Interviewer: The target is MntR, a transcriptional regulator from Bacillota: MPTPSMEDYIEQIFILINKKGYARVSDIAEALSVHPSSVTKMVQKLDRDEYLVYERYRGLMLTSKGKKIGKRLVERHTLLEEFLRVIGVKEEHIYEDVEGIEHHLSWDSIDRIADLVDYFNEKPERAEALRALQQKPAE

The starting design is a 77-residue minibinder: ESIEEIYATAILKRNRNSPYGKYVIEQYGRGRRPPEKPTSLSAKNFQALLRSVKARSGLSDEEWDRVMARAAREVRQ

Predicted complex (target, then binder):
Amino acid sequence: MPTPSMEDYIEQIFILINKKGYARVSDIAEALSVHPSSVTKMVQKLDRDEYLVYERYRGLMLTSKGKKIGKRLVERHTLLEEFLRVIGVKEEHIYEDVEGIEHHLSWDSIDRIADLVDYFNEKPERAEALRALQQKPAE
Amino acid sequence: ESIEEIYATAILKRNRNSPYGKYVIEQYGRGRRPPEKPTSLSAKNFQALLRSVKARSGLSDEEWDRVMARAAREVRQ
């Protein structure tokens, strides 16, 4: 499994390729606010681990393995945004909170969170019941 | 497949069994923007999530409608 840092890179490369058709070292460095030399080192690591291939004239290309993980990471991000919104987290905190937690949850935990989101979405009264509980005075 | 379409498809899939989610999927799948507003908290949360994705995308209303139509058709398959 990729480390949290590796996940950030795979996810950003996936986003760039799906948006622009390519991912350059400079684009990745800008997106992650890291030095280009750090990008080069990580790209070499991702190449060794078969998440991408680096071709001198064609640039970065995700392998089938890299694409599958990249898509899962993007979908995970939206799931965690939805989860935090459903449980009542304020809009202004959601993006930062997802960024802070998304790489530190097991896929088992992600699956259970997905089940919980489905639970709340199935019947409108479920989210309303949680909101009512949250509005109770402390003590 | 664009990044916006991936986001929208994931969100629609998670909401396809709720009444409002079904409605949104059906409307966009027919090439229509949903005329009816959400009334429940869960439906409002779903709509807010989609609006957040659209806002981050920088897409025009017309471009977003096309993304939603493609996502809705994919979810309906």
């Amino acid at each position: 499994m990729p480390t949290p840092s590796m996940e950030d890179y795979i996810e950003q490369i996936f986003i760039l390729i799906n948006k622009k058709g390519y991912a350059r070292v400079s684009d990745i460095a800008e997106a992650l606010s890291v030095h280009p030399s750090s990008v080069t080192k990580m790209v070499q690591k991702l190449d060794r681990d078969e998440y991408l291939v680096y071709e001198r004239y064609r640039g970065l290309m995700l392998t089938s393995k890299g694409k599958k993980i990249g898509k899962r990471l993007v979908e995970r991000h939206t799931l965690l945004e939805e989860f935090l919104r459903v449980i009542g987290v304020k809009e202004e905190h959601i993006y930062e909170d997802v960024e802070g937690i998304e790489h530190h949850l097991s896929w088992d935990s992600i699956d259970r969170i997905a089940d919980l989101v489905d639970y709340f979405n199935e019947k409108p009264e479920r989210a309303e019941a949680l909101r009512a509980l949250q509005q109770k005075p402390a003590e | 497949e664009s990044i916006e379409e991936i986001y929208a498809t994931a969100i629609l899939k998670r909401n396809r069994n709720s009444p409002y989610g079904k409605y949104v999927i059906e409307q966009y799948g027919r090439g229509r923007r949903p005329p009816e507003k959400p009334t429940s908290l869960s439906a409002k949360n779903f709509q807010a999530l989609l609006r957040s994705v659209k806002a981050r995308s920088g897409l025009s209303d017309e471009e977003w409608d096309r993304v939603m139509a493609r996502a809705a058709r994919e979810v309906r398959q």

Where do they meet?

Designer: On a helical face of the target. Binder helix 1 runs from target F14, I15 and V74 past T78 to E82 and N121, while helix 3 meets target E81, R85 and A127 to R131. All structures and outcomes here are predicted, not measured. Each design is compared with the reference, the best so far.

Interviewer: What happens to binding with I3→M + S40→D + A48→S?

Designer: It's predicted to get much weaker. In helix 1, M3 keeps isoleucine's contacts with target F14, I15 and V74 and adds N18. Loop residue D40 still rests on target P124, and S48 only grazes the target. Binder R14 loses a backbone hydrogen bond to target N121, but that hardly explains such a drop.

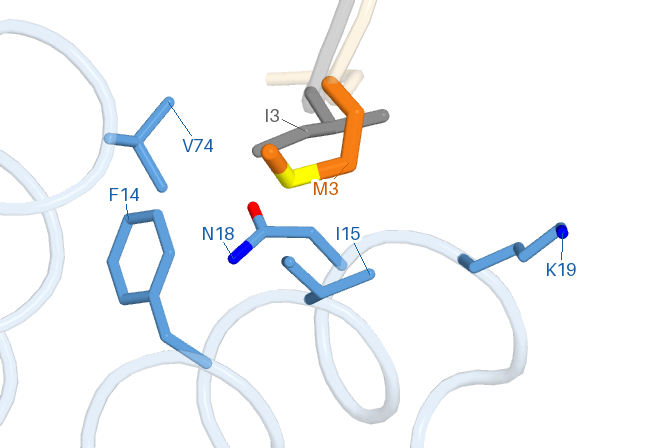
I3→M beside target F14, I15, N18 and V74, with the old side chain gray, the new one orange and target residues blue. Only one of the repeated predictions is pictured each time, with dashes for its possible hydrogen bonds; the text counts only contacts that most of the models share.

Interviewer: Should L41→E + R76→L go into affinity maturation?

Designer: No, the pair is predicted to undermine binding. In helix 3, E41 trades leucine's packing on target A127, E128 and R131 for a salt bridge to R131, perhaps a poor exchange. Position 76, in helix 4, has no steady contact either way.

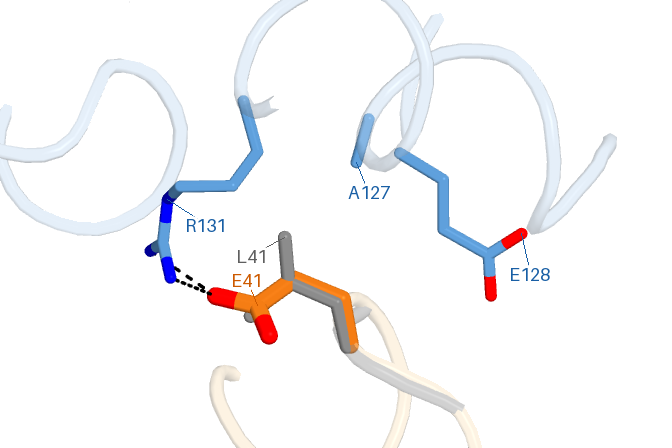
L41→E with target A127, E128 and R131.

Interviewer: In the model, does Y7→R + S40→T tighten or loosen the complex?

Designer: It loosens it greatly, leaving no reliable pose. Binder Y7 lies on target V74 and T78 in the reference, and S40 on P124, but I can't say what replaces those contacts.

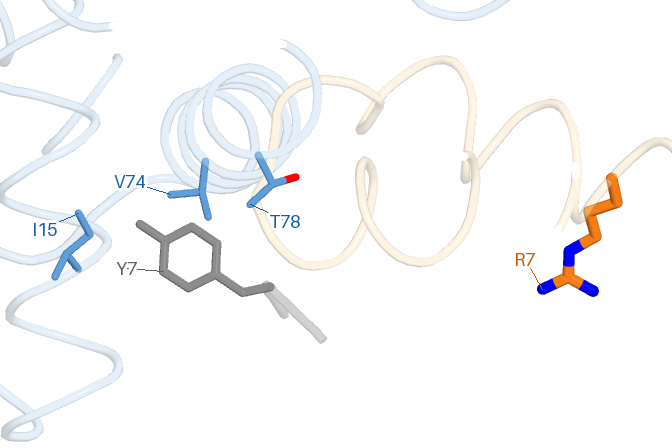
Y7→R overlaid on the reference pose, with target I15, V74 and T78.

Interviewer: Does P19→K + S52→W show enhanced affinity?

Designer: No, predicted affinity is sharply diminished, and the placement is uncertain. Binder P19 in helix 2 and S52 in helix 3 only brush the target. Tryptophan may crowd target E81 and R85, or losing proline may alter the binder's shape.

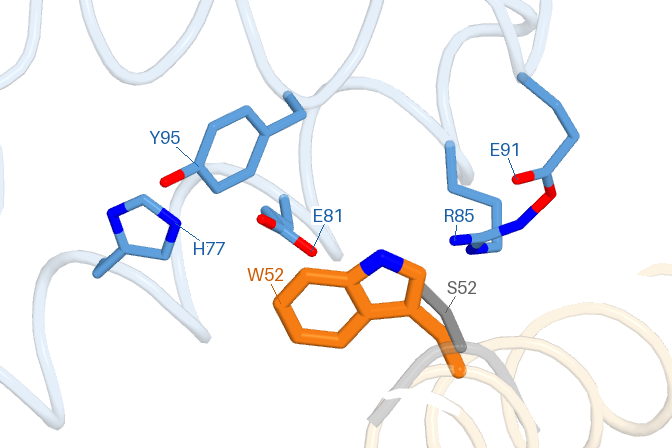
S52→W near target E81, R85 and E91.

Interviewer: What's the likely effect of I3→F + R14→H?

Designer: Likely a large loss, with no trustworthy pose. Binder R14 hydrogen-bonds to target T78 and pairs with E82 in the reference, and the shorter, mostly neutral histidine probably can't do both. Phenylalanine might also be too bulky at position 3.

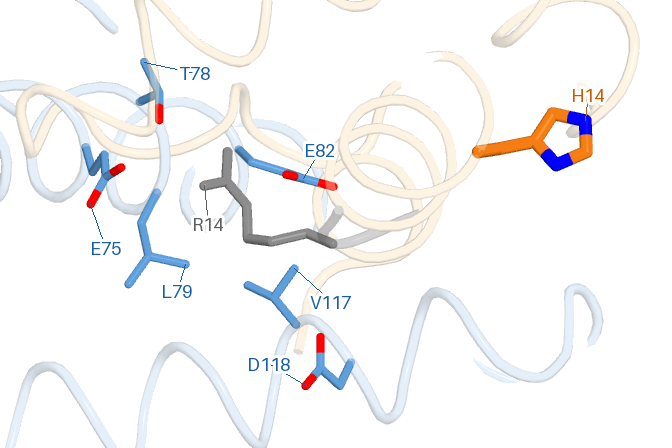
R14→H overlaid on the reference pose, with target T78, L79 and E82.

Interviewer: Y7→R + S42→A makes a better binder. Agree or disagree?

Designer: Agree, it's predicted to bind better, and it becomes the reference. R7 keeps the packing on target V74 and hydrogen-bonds to T78, which binder R14 lets go. Binder E1 gains a salt bridge to target K71, while A42 stays marginal. Since Y7→R fared badly alongside S40→T, its effect seems to depend on context.

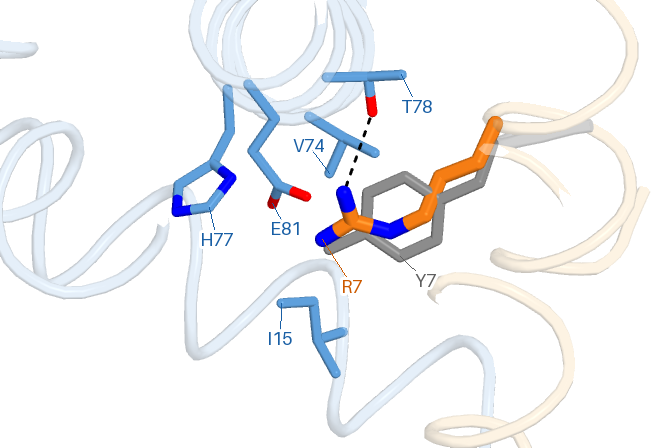
Y7→R with target V74, T78 and E81.

Interviewer: What happens if we go with I3→L + R14→A?

Designer: Predicted binding falls steeply. L3 loses target F14 and N18. A14 keeps its backbone bond to target N121 but gives up the salt bridge to D118 and packing on E82, A114 and V117. Either loss could matter.

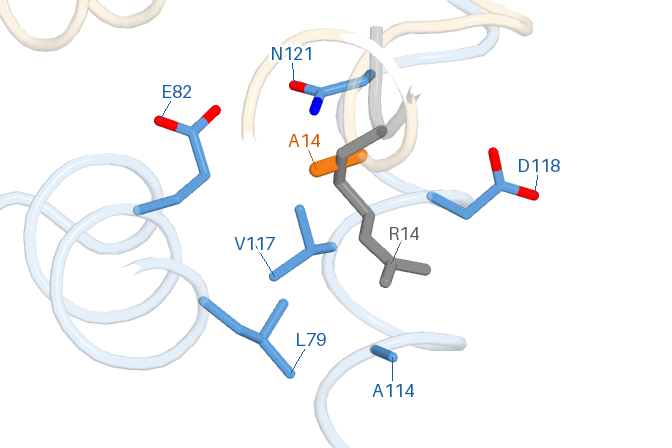
R14→A with target E82, A114, V117, D118 and N121.

Interviewer: Would you take E1→Q + I3→V + I25→T forward?

Designer: No, they seem to undermine binding badly, and the model finds no convincing pose. Neutral glutamine can't keep binder E1's salt bridge to target K71, and valine shortens the side chain facing target F14. Binder I25 has no steady target contact, so threonine might act through the fold.

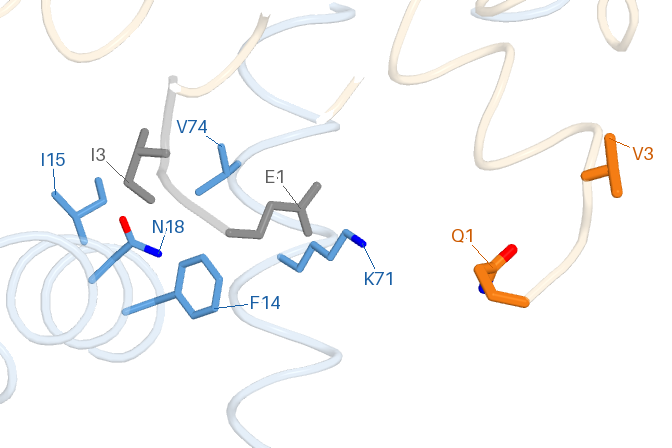
I3→V and E1→Q overlaid on the reference pose, with target F14, I15, N18, K71 and V74.

Interviewer: Does R7→Y + S52→R tighten or loosen things?

Designer: It loosens the modelled complex considerably. Y7 packs on target V74 and T78 without arginine's hydrogen bond. Binder R14 returns to target T78 and loses V117, and binder I11 loses T78. R52 gains a salt bridge to target E91, apparently not enough to compensate.

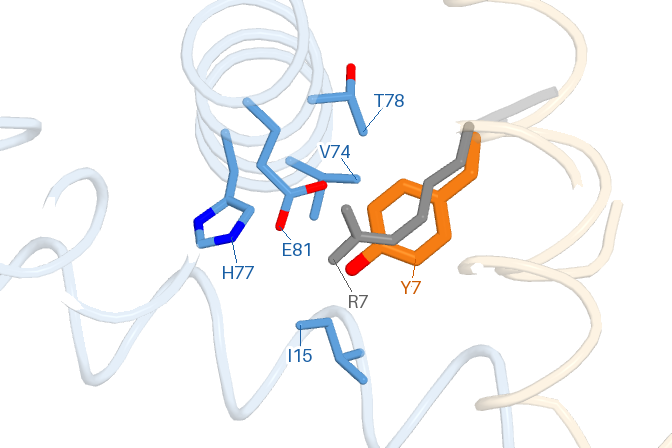
R7→Y with target V74, T78 and E81.

Interviewer: Is affinity enhanced with I3→V + S40→T?

Designer: Yes, predicted affinity is enhanced, and this is the new reference. V3 gives up target V74, keeps F14, I15 and N18, and adds a backbone hydrogen bond to N18. T40 packs on target P124, which serine only skims, plausibly thanks to its extra methyl. Both edits appear in earlier losing designs, so the combination seems to matter.

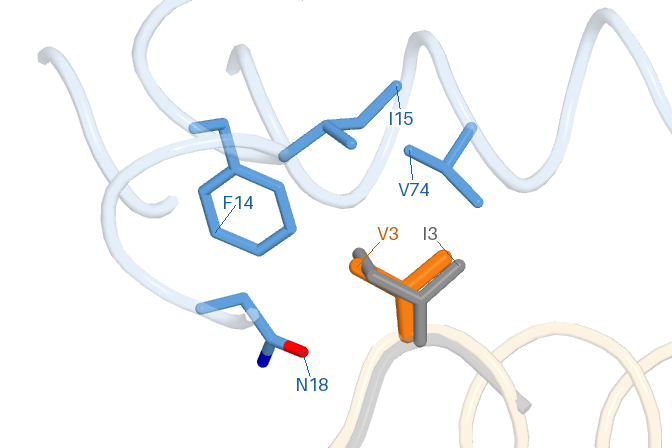
I3→V with target F14, I15, N18 and V74.

Interviewer: What would you expect from V3→Q + T40→M?

Designer: Likely a heavy loss, and the pose is unresolved. Both edits replace compact, branched side chains with long, flexible ones. Polar glutamine may also suit target F14 and I15 poorly.

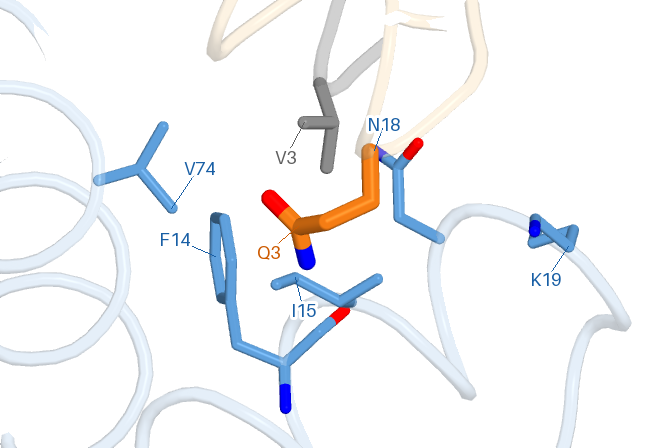
V3→Q overlaid on the reference pose, with target F14, I15 and N18.

Interviewer: Suppose I claim S18→D + R56→I binds better.

Designer: I disagree, it's predicted to bind far worse. In helix 3, I56 loses arginine's salt bridge to target E81 and its packing on Y95. Loop residue D18 makes little contact but brings negative charge to an acidic area. Binder E1 and V3 also lose their backbone bonds to target N18.

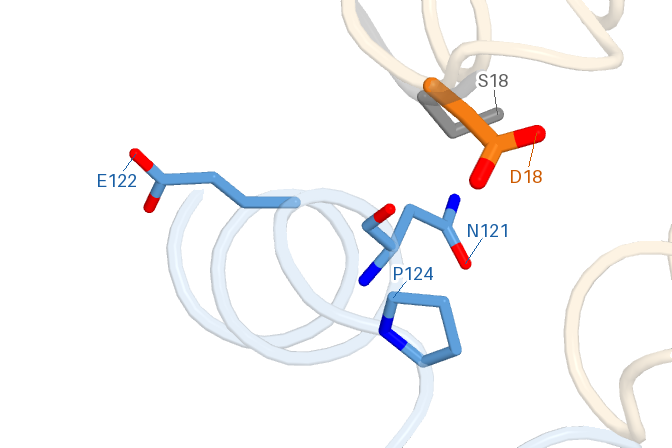
S18→D near target N121, E122 and P124.

Interviewer: What happens with G29→A + L41→E + R76→L?

Designer: Nothing really, predicted binding is roughly unchanged and the reference stays. This time E41 keeps leucine's packing on target A127 and R131 and the backbone bond to E128, which may be why it's tolerated. Binder positions 29 and 76 make no steady contact.

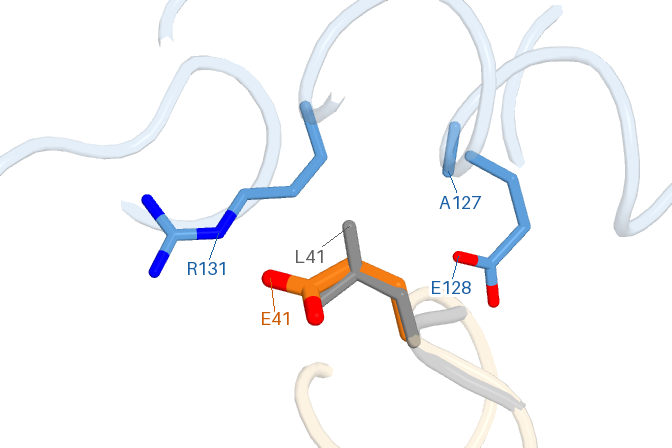
L41→E with target A127, E128 and R131.

Interviewer: Should E1→N + I11→F go into maturation?

Designer: No, predicted binding suffers severely, with no dependable pose. Asparagine removes the charge that pairs with target K71, and phenylalanine may be too large where binder I11 meets target T78. I can't separate the two.

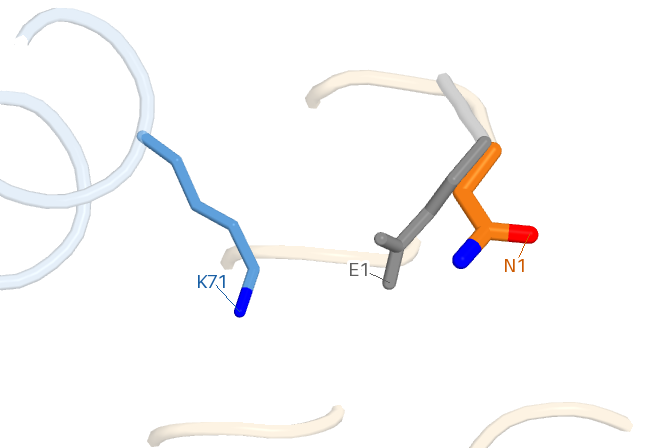
E1→N with target K71.

Interviewer: Tighter or looser with L41→S + R70→E + R76→L?

Designer: Tighter in the model, so it becomes the reference. S41 sheds the packing on target A127 and R131 but keeps the backbone bond to E128. Binder E70 and L76 have no steady contact. Elsewhere, binder R7 gains a salt bridge to target E81, R14 packs on target L79, and L49 on target R85. The benefit may therefore be indirect.

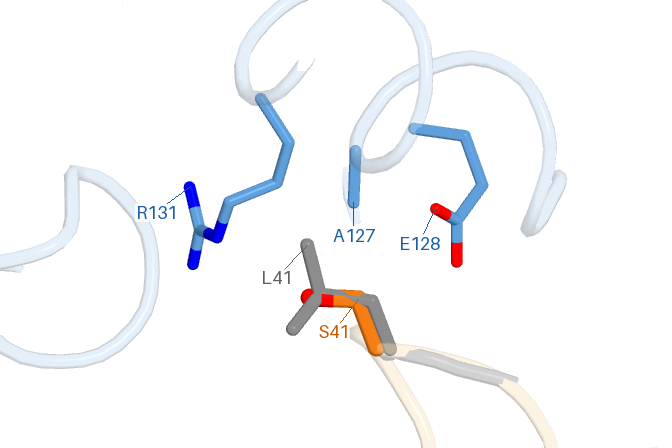
L41→S with target A127, E128 and R131.

Interviewer: Does R7→Y + S41→E raise affinity?

Designer: No, computed affinity is greatly diminished. Y7 loses the hydrogen bond to target T78 and the salt bridge to E81. E41 pairs with target R131 but sits near the like-charged E128. Binder I11 again loses target T78, as in the other return to tyrosine, which makes me suspect position 7.

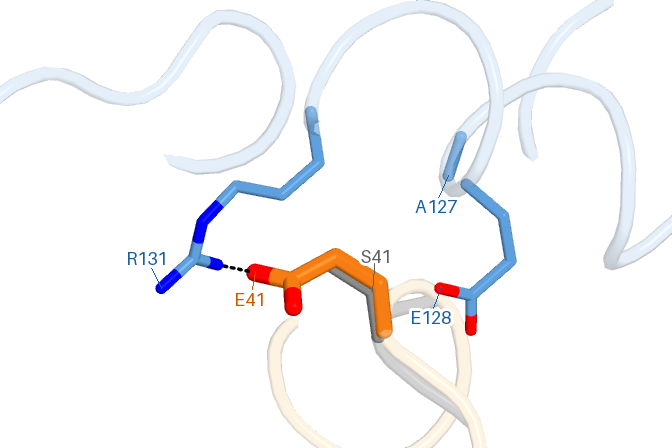
S41→E with target A127, E128 and R131.

Interviewer: Which design comes out best overall?

Designer: The one carrying I3→V + Y7→R + S40→T + L41→S + S42→A + R70→E + R76→L. It's predicted to bind far better than the start, with a confidently modelled interface: ESVEEIRATAILKRNRNSPYGKYVIEQYGRGRRPPEKPTTSAAKNFQALLRSVKARSGLSDEEWDRVMAEAAREVLQ

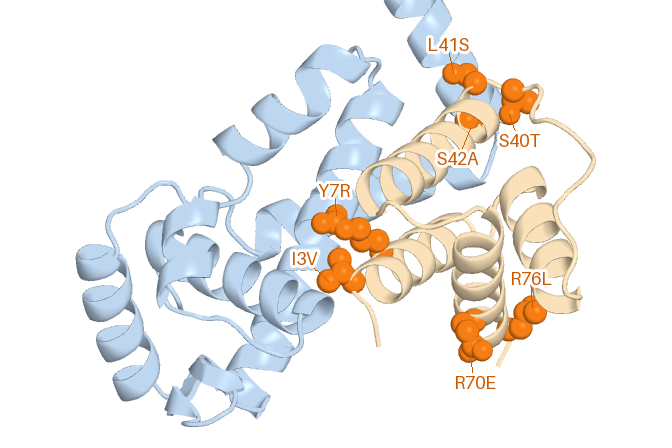
The whole complex, target pale blue and binder pale orange, with side chains that differ from the start as orange spheres.

Interviewer: So what does this target want?

Designer: The predictions favor charged anchors with compact hydrophobic residues between them. On the binder, that means acidic E1 for target K71, and arginines at 7 for target T78 and E81, at 14 for D118, and at 56 for E81. It means valine at 3 against target F14 and I15, isoleucines at 6 and 11 against V74 and T78, and leucine at 49 along E81, E82 and R85. Binder N15 supplies hydrogen bonds to target E82 and N121, T40 covers target P124, and a small serine suffices at 41.

Designs that remove those charges, restore tyrosine at 7, or enlarge positions 3, 11 or 52 all fare poorly in the predictions. Because the edits come in groups, these are changes to be wary of, and none is a proven cause alone.